# Mutations in a minibinder against 2-keto-3-deoxy-L-fuconate dehydrogenase

Target, 2-keto-3-deoxy-L-fuconate dehydrogenase from Actinomycetes: MPHTPTPPSPELAGLAAVVTGGASGIGLATARLLARRGARVAVLDLAPDAVPATDLEALLPVGCDVTDDASVRAGLDRAVDLLGGLDILVNNAGVGAQGTVADNDDAEWHRVLDVNVLGIVRTTRAALPHLRASRHAAVVNTCSVAATAGLPRRALYSASKGAVQSLTLAMAADHIREGIRVNCVNPGTADPP

Starting binder: GKYSFSFNITFNGVNADEETYEKAKKIYAIMLKAMVKDEELTEEDLELIASLIIDIIIGPRRN

Predicted structure:
Amino acid sequence: MPHTPTPPSPELAGLAAVVTGGASGIGLATARLLARRGARVAVLDLAPDAVPATDLEALLPVGCDVTDDASVRAGLDRAVDLLGGLDILVNNAGVGAQGTVADNDDAEWHRVLDVNVLGIVRTTRAALPHLRASRHAAVVNTCSVAATAGLPRRALYSASKGAVQSLTLAMAADHIREGIRVNCVNPGTADPP
Amino acid sequence: GKYSFSFNITFNGVNADEETYEKAKKIYAIMLKAMVKDEELTEEDLELIASLIIDIIIGPRRN
Repeated sequence: MPHTPTPPSPELAGLAAVVTGGASGIGLATARLLARRGARVAVLDLAPDAVPATDLEALLPVGCDVTDDASVRAGLDRAVDLLGGLDILVNNAGVGAQGTVADNDDAEWHRVLDVNVLGIVRTTRAALPHLRASRHAAVVNTCSVAATAGLPRRALYSASKGAVQSLTLAMAADHIREGIRVNCVNPGTADPP
Repeated sequence: GKYSFSFNITFNGVNADEETYEKAKKIYAIMLKAMVKDEELTEEDLELIASLIIDIIIGPRRN
């Protein structure tokens, strides 16, 4: 019989994580993996009930609308209460947009920028006091290949993700000396058609 | 016609190790294909992206 050694402690044991847009797609996959690696994970989402029932042992869903500053403050407070602190923030909430500059009207431009860019601002602003108390503080913003590649019919989406990329650089510069690392990842879109 | 792109990933203030960088390049290609063809990401794609996010959170090596 092979002898199974005692597994090492999970890499993220003792750490608390918040994932926005965590009830589906990249956010849910990230939340699941964080939990498998030992983190306590709260999922902030507009549709927290979309978290699969099989994930509720590991993931703590919290309702949160990133376009609403009061909702974000309440959601972050709730998450921190449930988790006992905050070490990791994954800013993943976002919406897609298709069309050329001739197609998307101003209301759609405002909505997409409000979710994809200002949503990161609101959640990070609410999280900063708690991240400052962490010895392991990390922020990851989901960007997109659309930030750097010229893709047809992606003008609005690309503008929003280009802004996310630039915002990430500024956030990293602002917070590095207080021990908060800020980075982005450039995935493609995971939104529905 | 035709667009060209260059692929650069820079983690702010910290260079990615080679393994993380190669994973990021693979993910970028997967995402570009999906967006160009208007295709959904597979579960395997989502898990690979999640693994990159975790790598970024952990970091390649401390300073």

All structures and outcomes here are computed predictions, not measurements.

1. The first variant combined Y3F, Y28L, I49K and I56E, and ranked far lower than the starting design. No reliable pose emerged. Binder Y28 had hydrogen-bonded to target T148, which leucine cannot do, while I49 had rested on target I26, and I56 on target V140, N183 and V185. Placing charges against these largely nonpolar surfaces was plausibly costly.

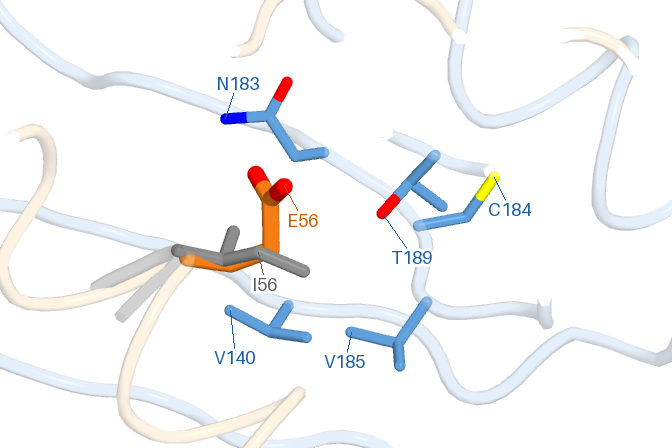
I56E near target V140, N183 and V185, with the old side chain gray, the new one orange and target residues blue. Each close-up shows one of several predicted models, with close polar atoms joined by dashes; the description keeps to bonds found in a majority of the models.

2. With Y3N, L41N, I53L and R62T, predicted binding was much weaker, again without a dependable pose. Of the mutated residues, only I53 had made steady contact, nestling among target T30, V90, V140 and V185. Leucine is equally hydrophobic but branches differently and may have fitted poorly, although its effect was not isolated.

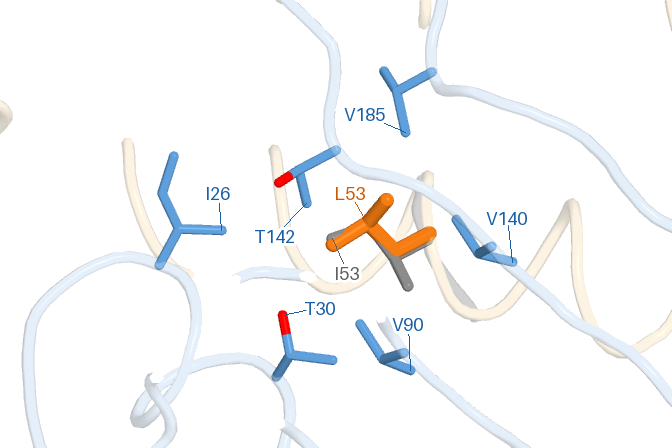
I53L among target T30, V90, V140 and V185.

3. Y3T, N12L, I57E and I58Y were predicted to diminish binding sharply. The variant could not be placed with confidence. Binder I57 had lain against target I88 and V140, where glutamate would probably bury an unpaired charge. Tyrosine also added bulk where I58 had met target E11 and L12.

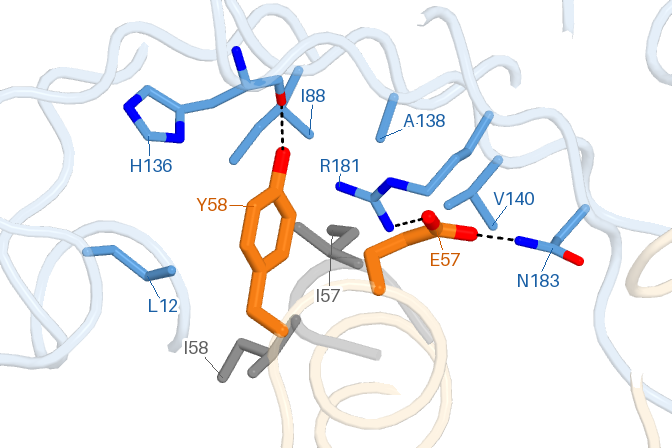
I57E and I58Y with target L12, I88, V140 and R181.

4. The variant carrying I9K, M31N, L46K and I58T ranked higher and became the working design. In a shifted pose, T58 hydrogen-bonded to target E11, which the isoleucine side chain could not do. Binder K46 preserved the packing on target G25 and I26, presumably through its long hydrocarbon stem. N31 kept target V145 but lost P187, K9 grazed target L169, and the unchanged L41 reached target I26. No single mutation could be credited.

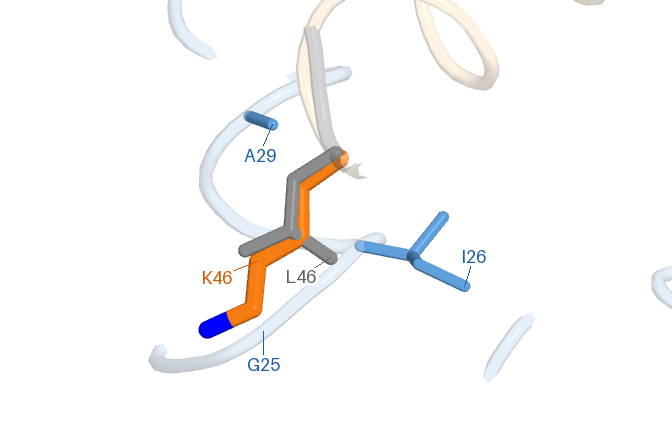
L46K beside target G25, I26 and A29.

5. Predicted binding was reduced by Y3N, K46Q, A50G and I57M. The pose moved, and G50 only brushed the target helix where alanine had sat against A29 and T30. Glycine removes a methyl group and tends to destabilize helices, so it was a reasonable suspect. Binder Q46 and M57 retained their predecessors' contacts, with M57 adding target A138, while N3 lost a faint contact with target A190 and D191.

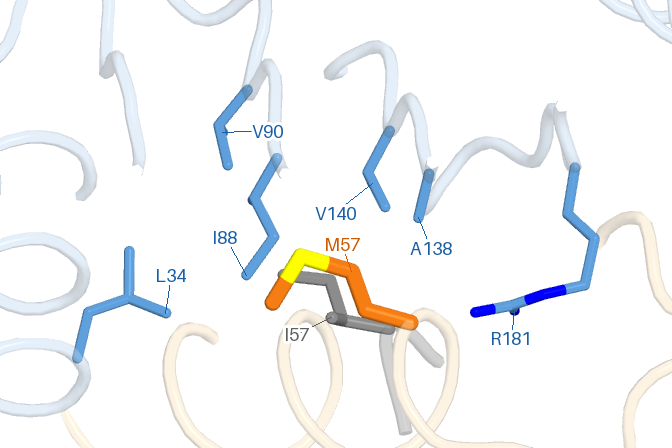
I57M near target I88, A138 and V140.

6. S6D and T10M were predicted to boost binding, and both joined the working design. Binder T10 had touched target N183 and C184, with a backbone hydrogen bond to N183; the longer methionine lay against target N186 instead. D6 made no lasting contact. Elsewhere, Y3 settled on target A149 and L151, and N12 hydrogen-bonded to the backbone of target V182, so the gain may have come from a rearranged binder loop.

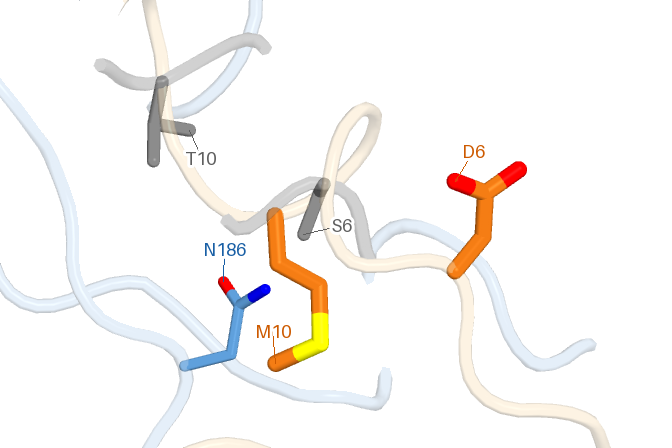
T10M and S6D with target N186, the old binder laid onto the new pose.

7. N12F, E40A, I57W and T58N together ranked far below the working design. No trustworthy pose remained. Phenylalanine could not reproduce the side-chain hydrogen bond from N12 to target V182, and tryptophan may have been too large for the site at target I88 and V140. Binder T58, which had touched target E11, was replaced too, leaving several possible causes.

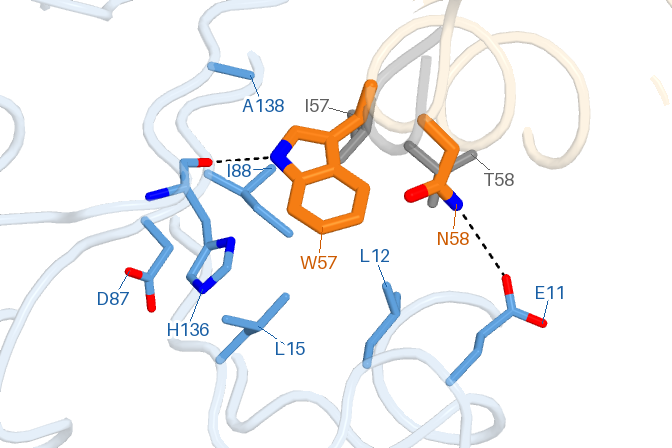
I57W and T58N near target E11, L12, I88 and A138.

8. The pair F11Y and A50V was expected to reduce affinity greatly. Neither residue at binder position 11 held a steady contact, while V50 added target L33 to alanine's A29 and T30. The pose shifted: M10 and Y28 found new partners, but Y3 and N12 lost those gained in variant 6. Valine may have wedged the helices apart, a reminder that extra contacts need not mean a better fit.

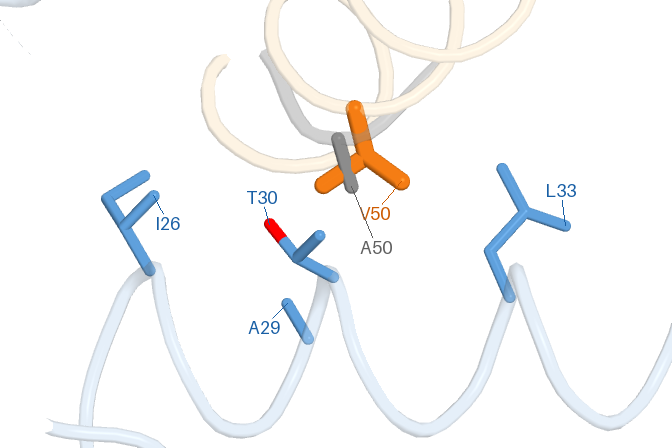
A50V facing target A29, T30 and L33.

9. Predicted binding was improved by I27V, I49V, I54V and G59A, which were all carried forward. Binder V49 kept target I26 but released P187, and V54 kept target L33 and L34 while exchanging L12 for R37. V27 stayed off the target. The backbone of A59 hydrogen-bonded to target R181 as I56 lost that bond and some packing. Binder V14, T58 and R61 also gained contacts, so the smaller valines may have let the helix reseat.

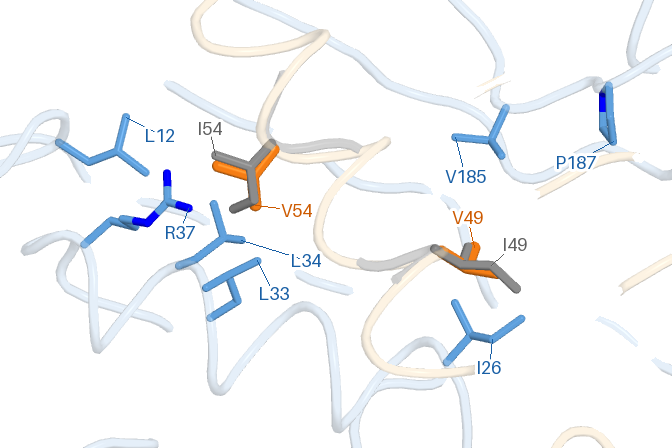
I54V and I49V with target I26, L33, L34 and R37.

10. M10N with F11L made predicted binding much weaker. The binder adopted a different pose, in which neither new residue touched the target consistently. By this stage M10 had been resting on target V185 and P187, a nonpolar patch probably ill suited to short, polar asparagine. F11 had only skimmed target N183, but it may have supported the loop's shape.

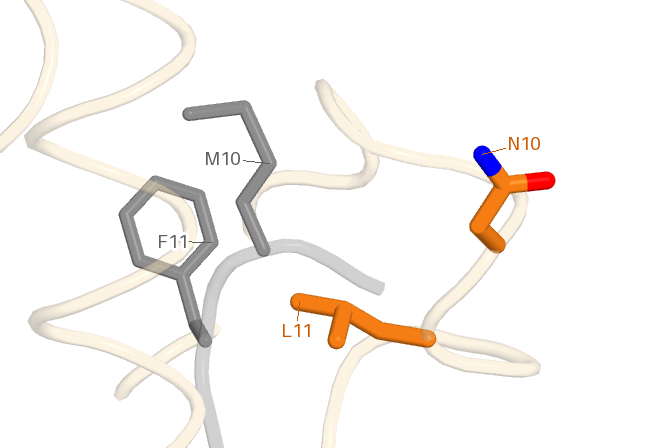
M10N and F11L, with the old binder laid onto the new pose.

11. N8D and V36K were expected to enhance affinity and entered the working design. Binder V36 had scarcely reached target L151, whereas K36 lay against it. As at position 46, lysine could plausibly cover a hydrophobic residue while leaving its charge in water. Position 8 made no steady contact before or after, though an indirect contribution remained possible. Binder V54 lost its contact with target R37.

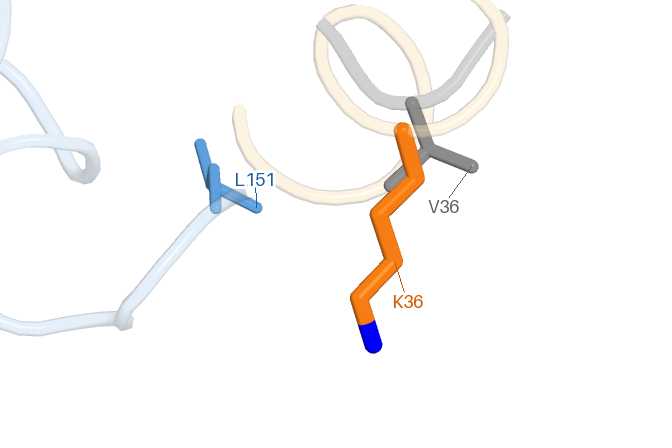
V36K beside target L151.

12. With V14I and L32Y, predicted binding was essentially unchanged, and the working design was retained. Binder I14 touched target R181 just as valine had. Y32 traded leucine's contact with target V145 for A149 and L151, while Y28 lost target P187. These gains and losses may have cancelled.

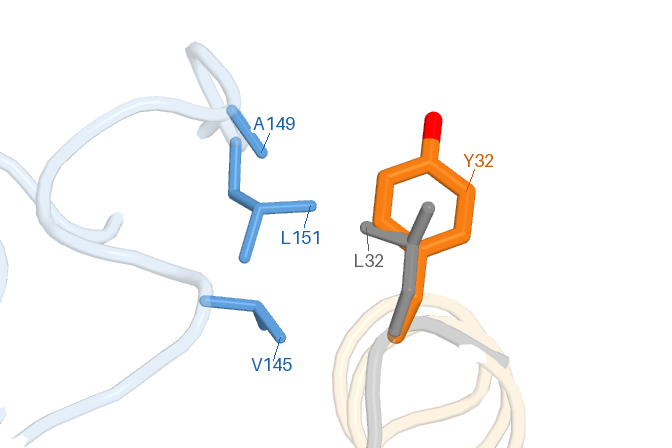
L32Y near target V145, A149 and L151.

13. The V27I and I57T variant ranked much lower. Binder T57 kept target I88 and gained a backbone hydrogen bond to R181, but lost A138 and V140, suggesting that threonine was too small and polar to fill the site. I27, a return to the starting residue, made no steady contact. As the pose shifted, Y28 and N31 gained contacts, but N12 lost its hold on target A172, V182 and N183.

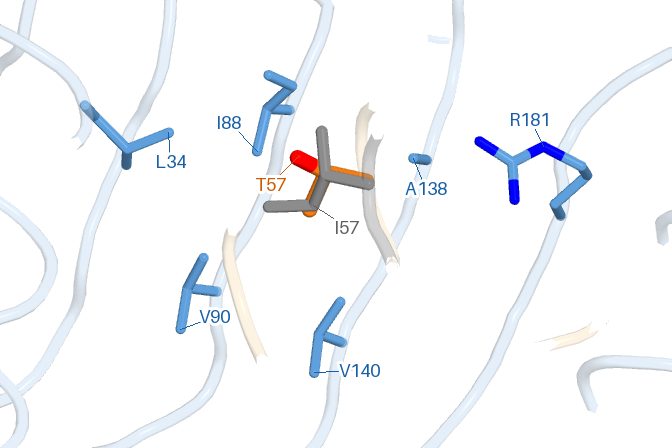
I57T near target I88, A138, V140 and R181.

14. K46Y and V49L were predicted to diminish binding substantially. The contacts did not explain this: Y46 still lay on target G25 and I26, L49 kept target I26 and added V185, and I56 regained its backbone bond to target R181. Crowding by two bulkier neighbors was one possibility.

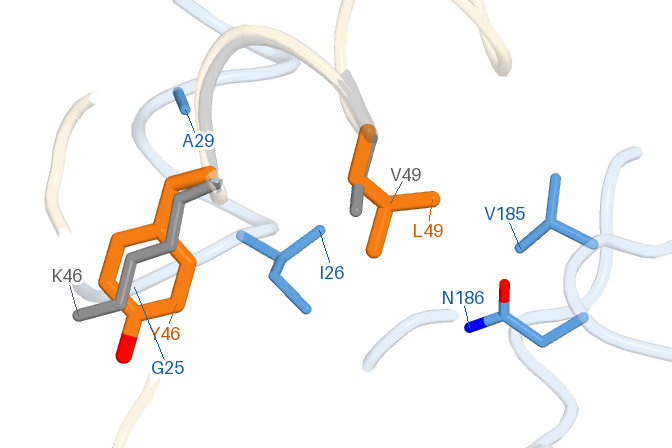
K46Y and V49L near target G25, I26 and V185.

15. For D38T, E47I, A50K and R61Q, predicted binding was far weaker. T38 lost the aspartate's hydrogen bond to target Q98 and salt bridge with R154. Q61 gave up arginine's hydrogen bonds to the backbone of target A137 and G179, and K50 left target A29 and T30, barely reaching L33. Position 47 had hardly touched the target. In the shifted pose, new loop contacts formed but N12 lost its partners. Any of these losses could have mattered.

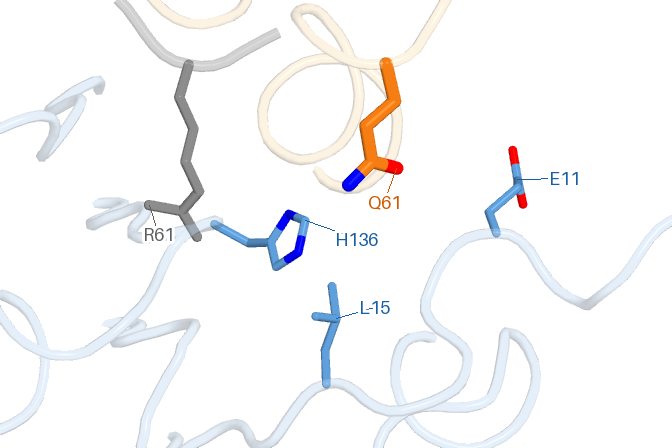
R61Q with target E11, L15 and H136, the old binder laid onto the new pose.

16. N31H and L52I ranked lower than the working design. Binder H31 touched target S144 and V145 but lacked the hydrogen bond that N31 had formed with target N186. I52 only grazed target V185, which leucine had packed against. Although M10 and V54 gained contacts, N12 lost target A172 and V182. Both mutations may have disturbed a close fit.

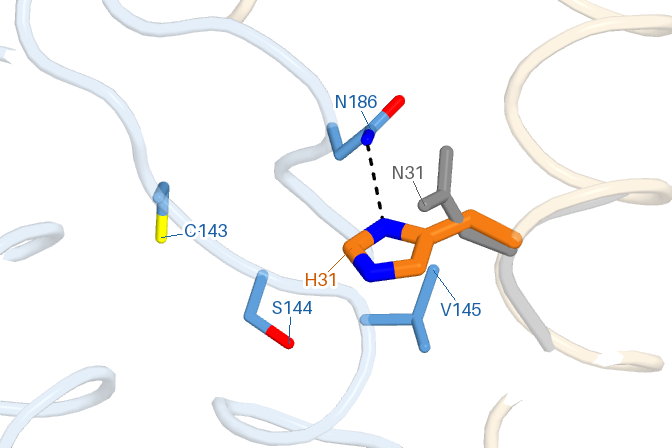
N31H near target S144, V145 and N186.

The best design overall was variant 11, which accumulated the mutations of variants 4, 6, 9 and 11. It ranked far higher than the start, and its interface was predicted with confidence.

Final binder: GKYSFDFDKMFNGVNADEETYEKAKKVYAINLKAMKKDEELTEEDKELVASLIVDIITAPRRN

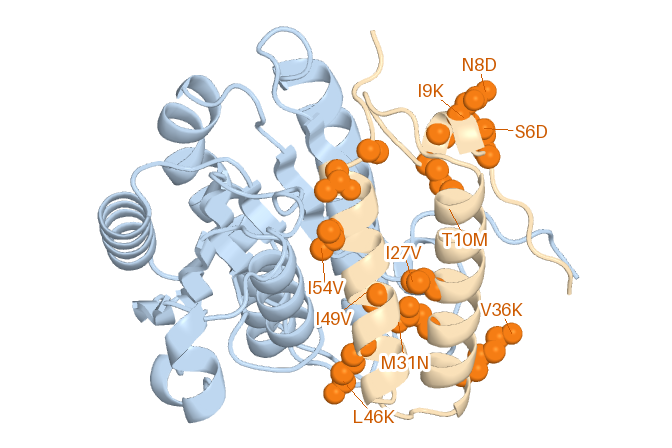
The final complex, with the target pale blue, the binder pale orange and side chains that differ from the start as orange spheres.

The predictions favor a binder whose second helix presents closely fitted aliphatic side chains: I53 against target T30, V90, V140 and V185, I57 against target I88, A138 and V140, and L52 against target V185. Valines suit binder positions 49 and 54, and alanine suits position 50, facing target A29 and T30. On the first helix, Y28, L32 and M35 cover target V145, with M35 extending to target L151, R154 and Y157.

Around this core, the favored binder has lysines at 36 and 46, lying over target L151 and I26, threonine at 58 beside target E11, and methionine at 10. Its polar anchors are N12 to target V182 and N183, N31 to target N186, D38 to target Q98 and R154, and R61 to the backbone of target A137 and G179. The backbones of binder K2 and S4 also pair with target D191 and T189.

The predictions argue against placing charge in the hydrophobic core, enlarging residues 46 and 49 together, or removing the polar anchors. Every variant that replaced binder Y3, F11, N12, A50 or I57 ranked lower. Because mutations always came in groups, these preferences remain inferences about individual positions.